# A nanobody against a DUF3052 domain-containing protein

## The starting design and how it sat

The target was a DUF3052 domain-containing protein from the Terrabacteria group. All structures and binding effects described here were computed, and none was measured.

Target sequence: MSPERVYDKPVIDKLGVFPGARVAVMGVADPDFRAALEAHTQDITDGAPLPGTDLIFLAADSLAELASLGELERALKPNGAIWVVSRKGKAATIRDVDVIGAAKAAGLVDNKVVAFSPTHTALRLVIPRARRPATARR

Starting nanobody: EVQLVESGGGVVQPGRSLRLSCAASGFDLDEYSMHWVRQAPGKGLEWIGNIMYGGRTYYNPSLKSLVTISRDDSTNTLYLQMNSLRAEDTAIYYCARVGDYDYELAYWGKGTLVTVSS

Backbone model:
């Protein structure tokens, strides 16, 4: 029994958006997401992320659209994330295993999925602890 | 707060089946890869398998024919079905979740003991 189970959390909270976060939005055009994002932060870039970005939201529905993951990762803070937003269900043109494969090739770890909207899923990619700068590695 | 509580262990005769449960709280278990791991007396940890957040399962090849991992998203509960139990399946069984920044298993339950004994 757990009446406070997190499955009822707003999508924006599941995505880890916090007040004042530096966010890059790359091809994600969902108006409900955009309104929720703007309610949390004004530090939003449309397109290529600024250095020290907390969260990158990347629309990707093909392997070609995932080719930039390594470059995007370099813009992230060490504890930041790239959310790959893709179509789900019958409209899907790539699967989570395709995104996972591209992430692994870029040296990233996939650790969480969120139902982004009725039509899209979001997969969280992070810089693994072993690749973090300084002595954070254990 | 992430919590995992295993249950369903106990003493069972060889050849029988047993289903273990793992109640998760503090997160939605269908959003993460969830794992089962066991530790036999005097041995190291042995990975049993996982269920990915898309529902796909992967198993330790040596156990693949004997175990099935499933989940019930409505109750936030992970399951391990074990069949044709043998004495060597005696172990503490743990469910675990990946950490926030790597594939390491960062959140563990306390475990449930399964003893296979005639």
């Amino acid at each position: 029994m757990s009446p406070e189970r997190v499955y009822d959390k707003p999508v924006i909270d599941k995505l880890g958006v916090f007040p004042g976060a530096r966010v890059a939005v790359m091809g994600v055009a969902d108006p409900d997401f955009r309104a929720a994002l703007e309610a949390h932060t004004q530090d939003i870039t449309d397109g290529a992320p600024l250095p020290g970005t907390d969260l990158i939201f990347l629309a990707a529905d093909s392997l070609a659209e995932l080719a930039s993951l390594g470059e995007l990762e370099r813009a992230l803070k060490p504890n930041g994330a790239i959310w790959v937003v893709s179509r789900k269900g019958k409209a899907a043109t790539i699967r989570d295993v395709d995104v996972i494969g591209a992430a692994k090739a870029a040296g990233l770890v996939d650790n969480k999925v969120v139902a982004f909207s009725p039509t899209h899923t979001a997969l969280r990619l992070v810089i693994p602890r072993a690749r973090r700068p300084a002595t954070a590695r254990r | 707060e992430v919590q995992l509580v295993e249950s369903g262990g106990g003493v069972v005769q060889p050849g029988r089946s047993l289903r273990l449960s793992c109640a998760a709280s503090g997160f939605d278990l269908d959003e993460y890869s969830m794992h089962w791991v066991r530790q036999a007396p005097g041995k190291g940890l042995e990975w049993i398998g996982n269920i990915m957040y898309g529902g796909r399962t992967y198993y330790n090849p040596s156990l693949k024919s004997l175990v099935t991992i499933s989940r019930d998203d409505s109750t936030n509960t992970l399951y391990l079905q074990m069949n044709s139990l043998r004495a060597e399946d005696t172990a503490i069984y743990y469910c675990a979740r990946v950490g926030d920044y790597d594939y390491e298993l960062a959140y563990w339950g306390k475990g449930t003991l399964v003893t296979v004994s005639s």

Numbering runs sequentially along each chain and follows no antibody scheme. Residues belong to the binder unless marked as the target's.

The nanobody sat along the target strand from Val109 to Val113. In CDR1, Asp28 and Glu31 formed salt bridges with target Lys14, and Tyr32 rested against target Lys112. In CDR2, Tyr53 hydrogen-bonded to target Asp110. CDR3 reached target Asn111 and Arg124 with its backbone, paired Asp102 with target Arg129, and laid Tyr103 over target Val109 and Asp110. Each design added its swaps to the running best, initially this one.

## Tyrosines across the three loops

Tyr32Gln + Arg56Val + Tyr101Ser was predicted to leave the binder holding the target less tightly. No reliable pose emerged. Tyr32 had leaned on target Lys112 and Tyr101 on target Asn79, Val126 and Arg132, while Arg56 had no consistent partner. Losing the rings may have cost packing, but no swap could be singled out.

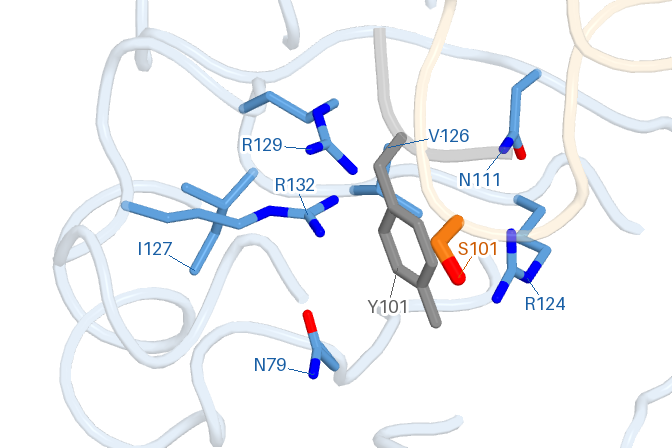
Tyr101Ser near target Asn79, Val126 and Arg132, with the old side chain gray, the new one orange and target residues blue. Each close-up shows one of several predicted models, with close polar atoms joined by dashes; the text follows the consensus of the predictions, so the two can differ.

In the Gly26Asn + Tyr53Phe variant, the modelled hold on the target was weaker. The binder could not be placed with confidence. Gly26 had only grazed target Val6, whereas Tyr53 had bonded to target Asp110 and covered target Val113 and Leu123. Phenylalanine keeps the ring but lacks the hydrogen-bonding hydroxyl, a possible reason for the decline.

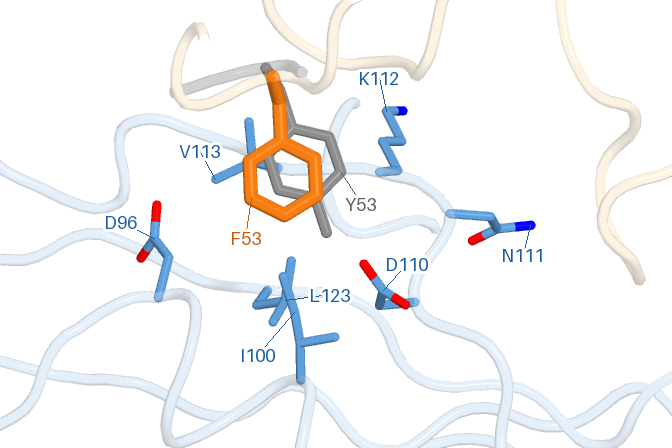
Tyr53Phe among target Asp110, Val113 and Leu123.

## CDR3 beside target Val109

For Tyr103Ile, binding was expected to be far stronger, and this became the running best. Isoleucine kept the contact with target Val109 and gave up those with target Asp110. Nearby, the backbones of Tyr101 and Asp102 gained hydrogen bonds to target Arg132 and Asn111 respectively. Tyr101 lost its bonds to target Asn79 and Arg129 and its packing against target Val126. A compact side chain may have suited the nonpolar valine while letting the loop settle differently.

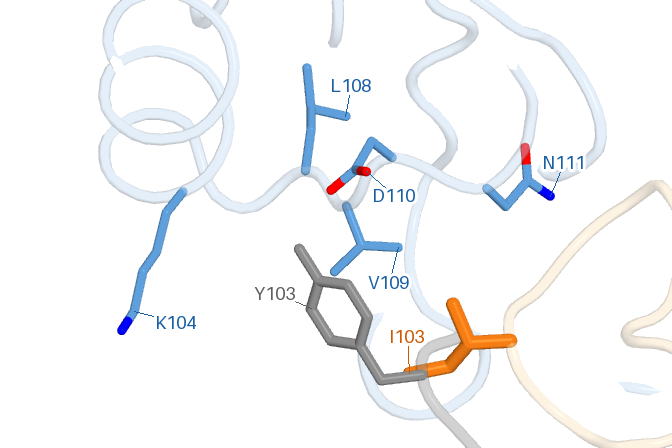
Tyr103Ile beside target Val109, Asp110 and Asn111.

With Asp30Ser + Val98Ile + Ile103Tyr, predicted binding moved downward. Position 30 still only brushed target Val113, Ile98 met target Asn111, and Tyr103 recovered its bond to target Asp110. Other gains included a salt bridge from Arg56 to target Asp96. However, Asp28 lost its bridge to target Lys14, and target Lys112 lost the Tyr32 hydrogen bond and Tyr53 packing. Given the preceding design, the returning tyrosine was the likeliest cause.

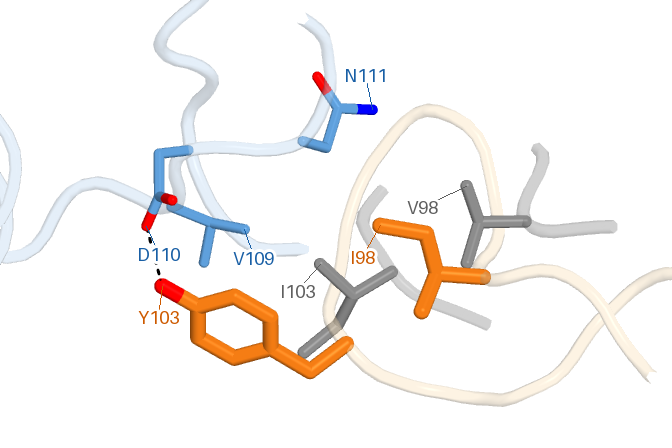
Ile103Tyr and Val98Ile alongside target Val109, Asp110 and Asn111.

Phe27Leu + Ile103Phe was predicted to leave the binder attached far less tightly. There was no dependable pose to inspect. Phe27 had scarcely reached target Tyr7, and Ile103 had rested on target Val109. The result fitted a dislike of large rings at 103, although Leu27 could also have altered the shape of CDR1.

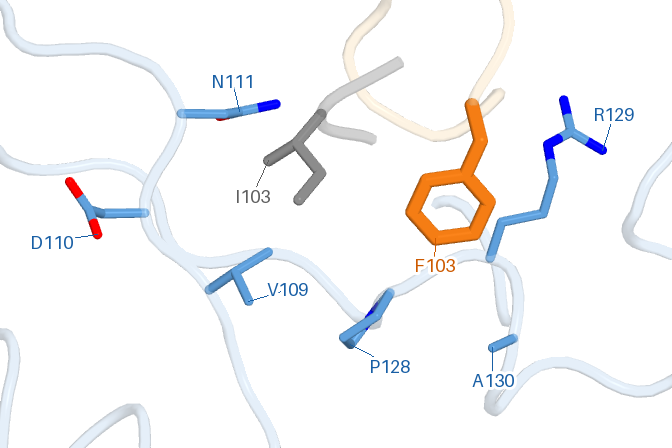
Ile103Phe laid onto the earlier pose, near target Val109, Asp110 and Arg129.

In the Leu29Ile + Tyr58Lys + Ile103Thr variant, the computed hold was stronger, and all three swaps were carried forward. Positions 29 and 58 had no lasting target contact before or after, and Thr103 lay against target Val109 as isoleucine had. Threonine is also beta-branched, but smaller and more polar. The contacts did not explain the gain.

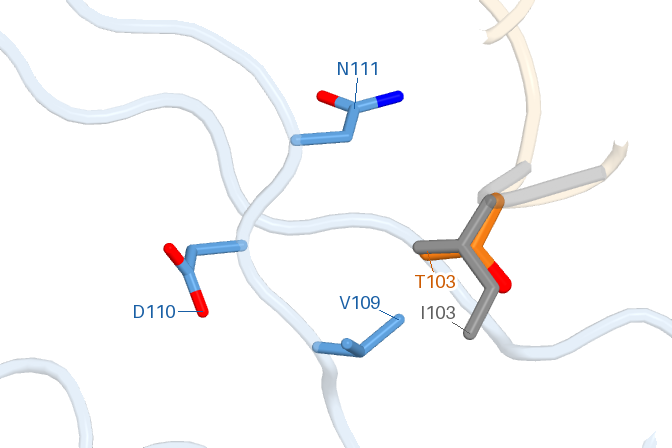
Ile103Thr next to target Val109, Asp110 and Asn111.

## CDR1 and the flanks of CDR3

For Gly26Asp + Gly99Leu, expected binding was far weaker than the running best's. The design found no convincing pose. Gly26 had skimmed target Tyr7, and Gly99 target Asn111 and Arg124. Glycine permits tight spacing and unusual backbone angles, so either replacement might have distorted its loop.

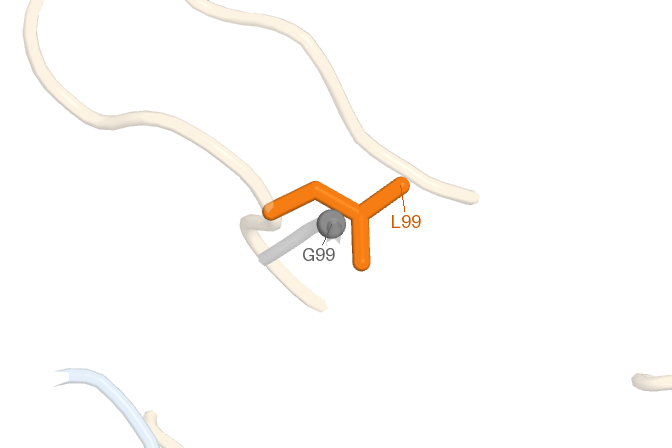
Gly99Leu laid onto the earlier pose, with no target residue close enough to draw.

Phe27Ile + Tyr32Glu + Glu104Trp sent predicted binding sharply downward. Its placement was unresolved. Phe27 had been marginal at target Tyr7, but Tyr32 had both packed against and hydrogen-bonded to target Lys112, and Glu104 had lain against target Arg129. Removing the ring at 32 or putting a bulky neutral group beside the arginine could each have hurt.

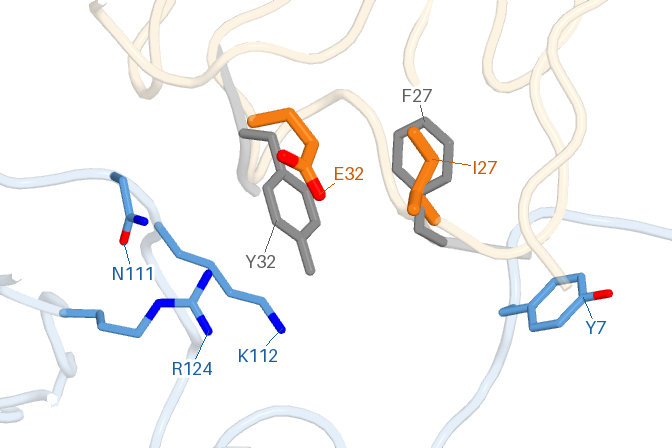
Tyr32Glu and Phe27Ile laid onto the earlier pose, with target Tyr7, Asn111, Lys112 and Arg124.

Val98Ser + Tyr101Phe + Glu104Asp was predicted to loosen binding greatly. Position 98 still only grazed target Asn111. Phe101 stayed against target Asn79 but lacked the backbone bond to target Arg132, and Asp104 replaced packing against target Arg129 with a salt bridge. These modest changes did not readily explain so large a loss.

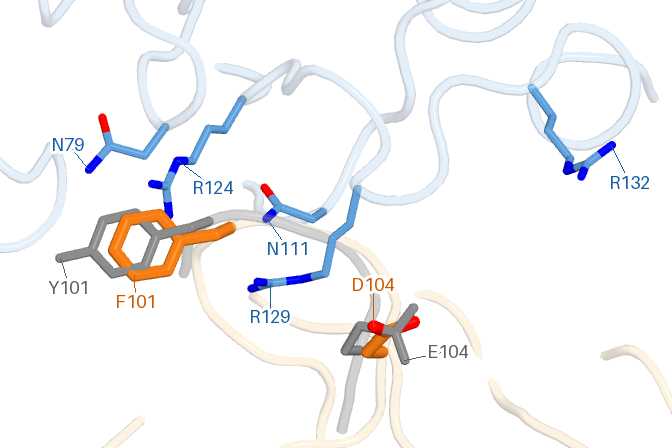
Tyr101Phe and Glu104Asp near target Asn79, Arg129 and Arg132.

In the Gly26Val variant, the modelled hold was about unchanged, and the swap was not kept. Valine brushed target Tyr7 just as glycine had. Position 26 could therefore accept a side chain, which cast more suspicion on the partner swaps in the earlier Asn26 and Asp26 designs without clearing those polar residues.

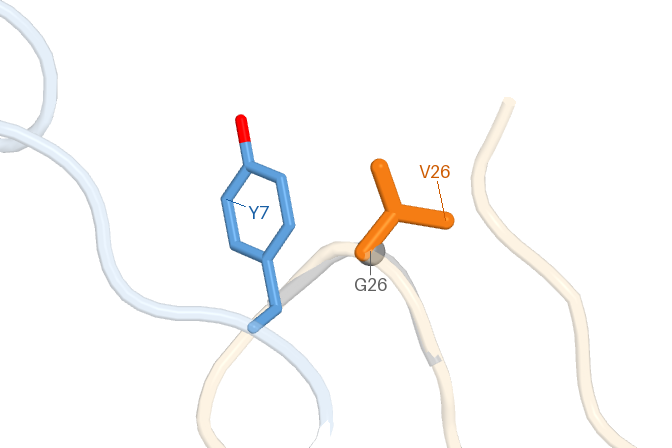
Gly26Val beside target Tyr7.

## Along the target strand at Lys112 and Val113

For Glu31Asp + Gly99Asn + Thr103Ile, binding was expected to fall far below the running best's. No trustworthy pose resulted. Glu31 had bridged to target Lys14, lain against target Lys112 and Val113, and bonded backbone to backbone with that valine. Aspartate may have been too short, or Asn99 may have crowded the loop near target Asn111 and Arg124. Isoleucine at 103 had already been accommodated against target Val109.

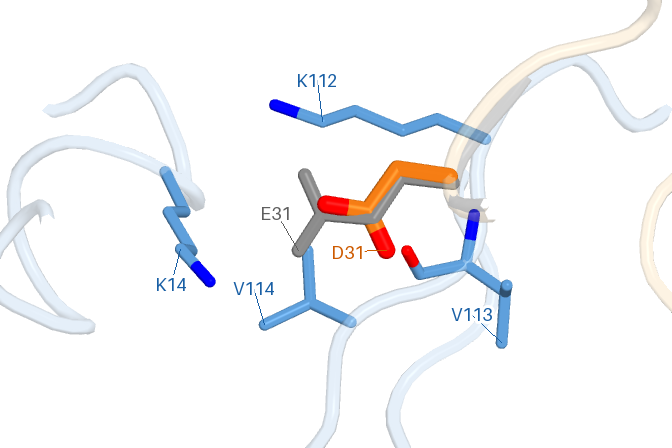
Glu31Asp laid onto the earlier pose, facing target Lys14, Lys112 and Val113.

With Tyr53Glu alone, predicted binding dropped steeply. The binder no longer had a well-defined position. Tyr53 had covered target Asn111, Lys112, Val113 and Leu123 while hydrogen-bonding to target Asp110. Glutamate presumably forfeited that broad packing and brought a negative charge close to the aspartate.

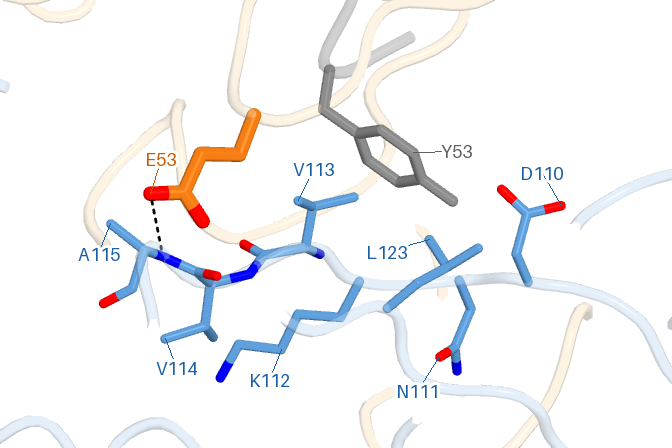
Tyr53Glu among target Asp110, Lys112, Val113 and Leu123.

## Around target Lys14, Asn111 and Arg129

Asp28Tyr + Asp102Glu was predicted to leave the binder far more loosely bound. Tyr28 lay against target Tyr7, Lys9 and Lys14, but lost aspartate's salt bridge to target Lys14 and its bond to the target Tyr7 backbone. Glu102 kept the bridge to target Arg129 but lost the backbone bond to target Asn111. The pose shifted, and Glu104 no longer packed against the arginine. The added packing apparently could not replace well-placed polar contacts.

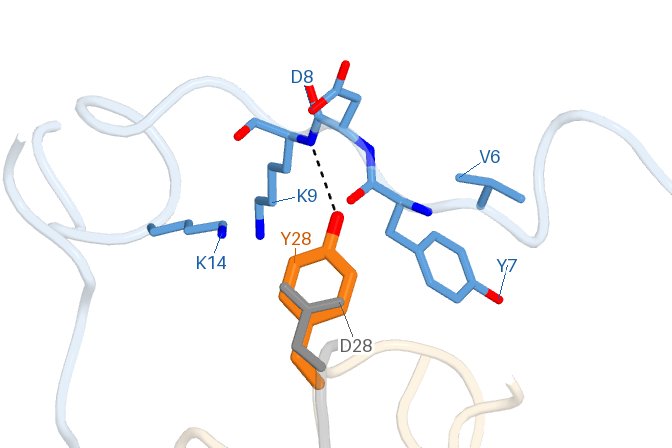
Asp28Tyr near target Tyr7, Lys9 and Lys14.

In the Glu31Lys variant, the computed hold was much weaker. No pose could be relied on. The swap put a positive charge where glutamate had paired with target Lys14 and lain beside target Lys112, so repulsion was a likely cause. The earlier Asp31 design left open whether length mattered as well.

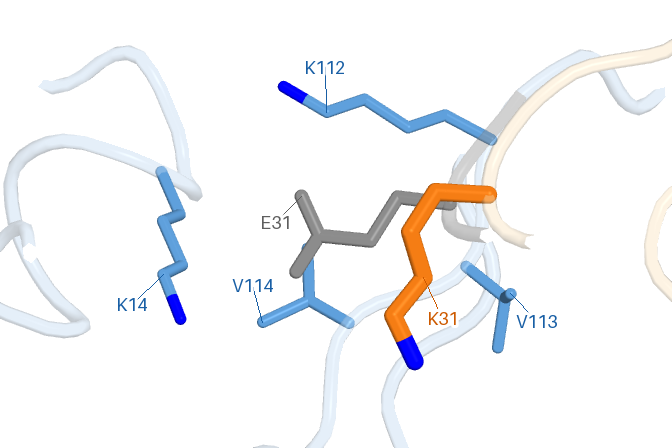
Glu31Lys facing target Lys14, Lys112 and Val113.

For Asp28Met + Asp102Lys, expected binding was far weaker than the running best's. The complex had no clear arrangement. The aspartates had formed salt bridges with target Lys14 and Arg129 respectively. Neutralizing one and reversing the other probably spoiled the charge match, though their shares could not be separated.

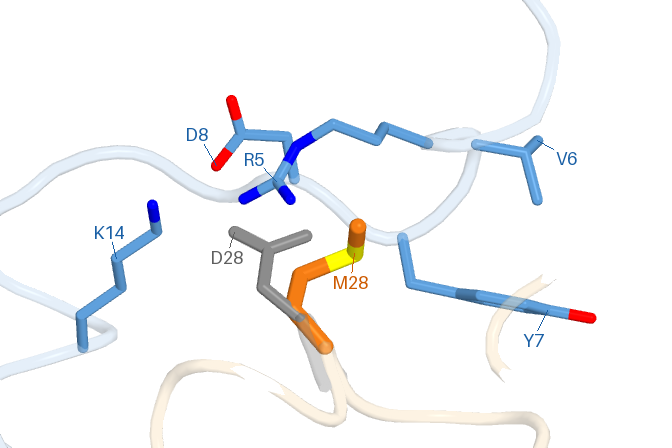
Asp28Met near target Val6, Tyr7 and Lys14.

With Asp30Asn + Val98Ile, predicted binding moved upward, and both swaps were kept. Position 30 remained at the edge of target Val113, while the larger Ile98 turned a glancing touch on target Asn111 into packing. Asp102 lost its salt bridge to target Arg129, and Glu104 its packing there. Better filling at 98 may have helped, but that swap was never tested alone and had also appeared in a design predicted to be weaker.

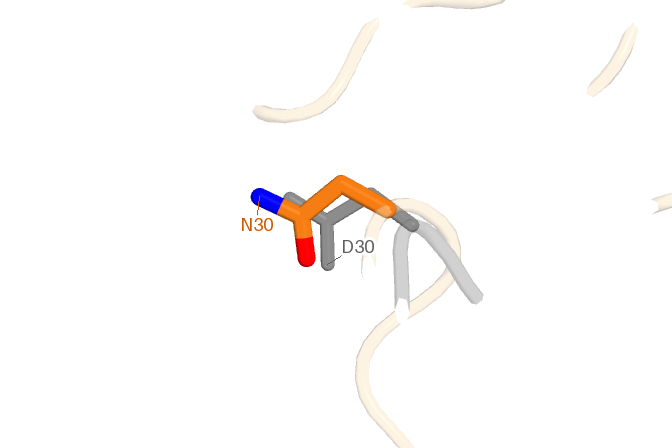
Asp30Asn, with no target residue close enough to draw.

## The whole interface

That last design was the overall best, predicted to bind far better than the start and modelled with a confident interface. It carried Leu29Ile + Asp30Asn + Tyr58Lys + Val98Ile + Tyr103Thr.

Final nanobody: EVQLVESGGGVVQPGRSLRLSCAASGFDINEYSMHWVRQAPGKGLEWIGNIMYGGRTKYNPSLKSLVTISRDDSTNTLYLQMNSLRAEDTAIYYCARIGDYDTELAYWGKGTLVTVSS

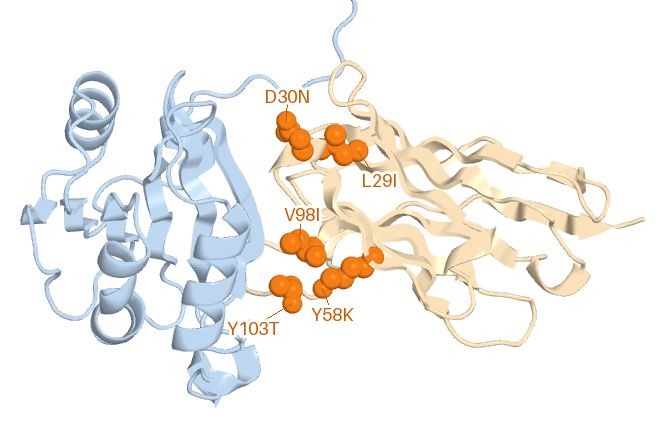
The final complex, with the target pale blue, the binder pale orange and side chains that differ from the start as orange spheres.

The predictions favored acidic side chains facing the target's basic ones: Asp28 and Glu31 at target Lys14, Asp100 at target Arg124, and Glu104 at target Arg129. Arg56 made the opposite pairing with target Asp96. Along the strand, they favored tyrosines at 32 and 53, able both to pack and to hydrogen-bond. Single swaps made the clearest case for keeping Glu31 and Tyr53.

In CDR3, they favored a compact, beta-branched residue at 103 against target Val109. With less certainty, they supported isoleucine at 98, glycine at 99, and backbone bonds from Tyr101 and Asp102 to target Arg132 and Asn111. They argued against an aromatic ring at 103, a positive charge at 31, an acid at 53 and, from combined swaps only, losing the aspartates at 28 and 102.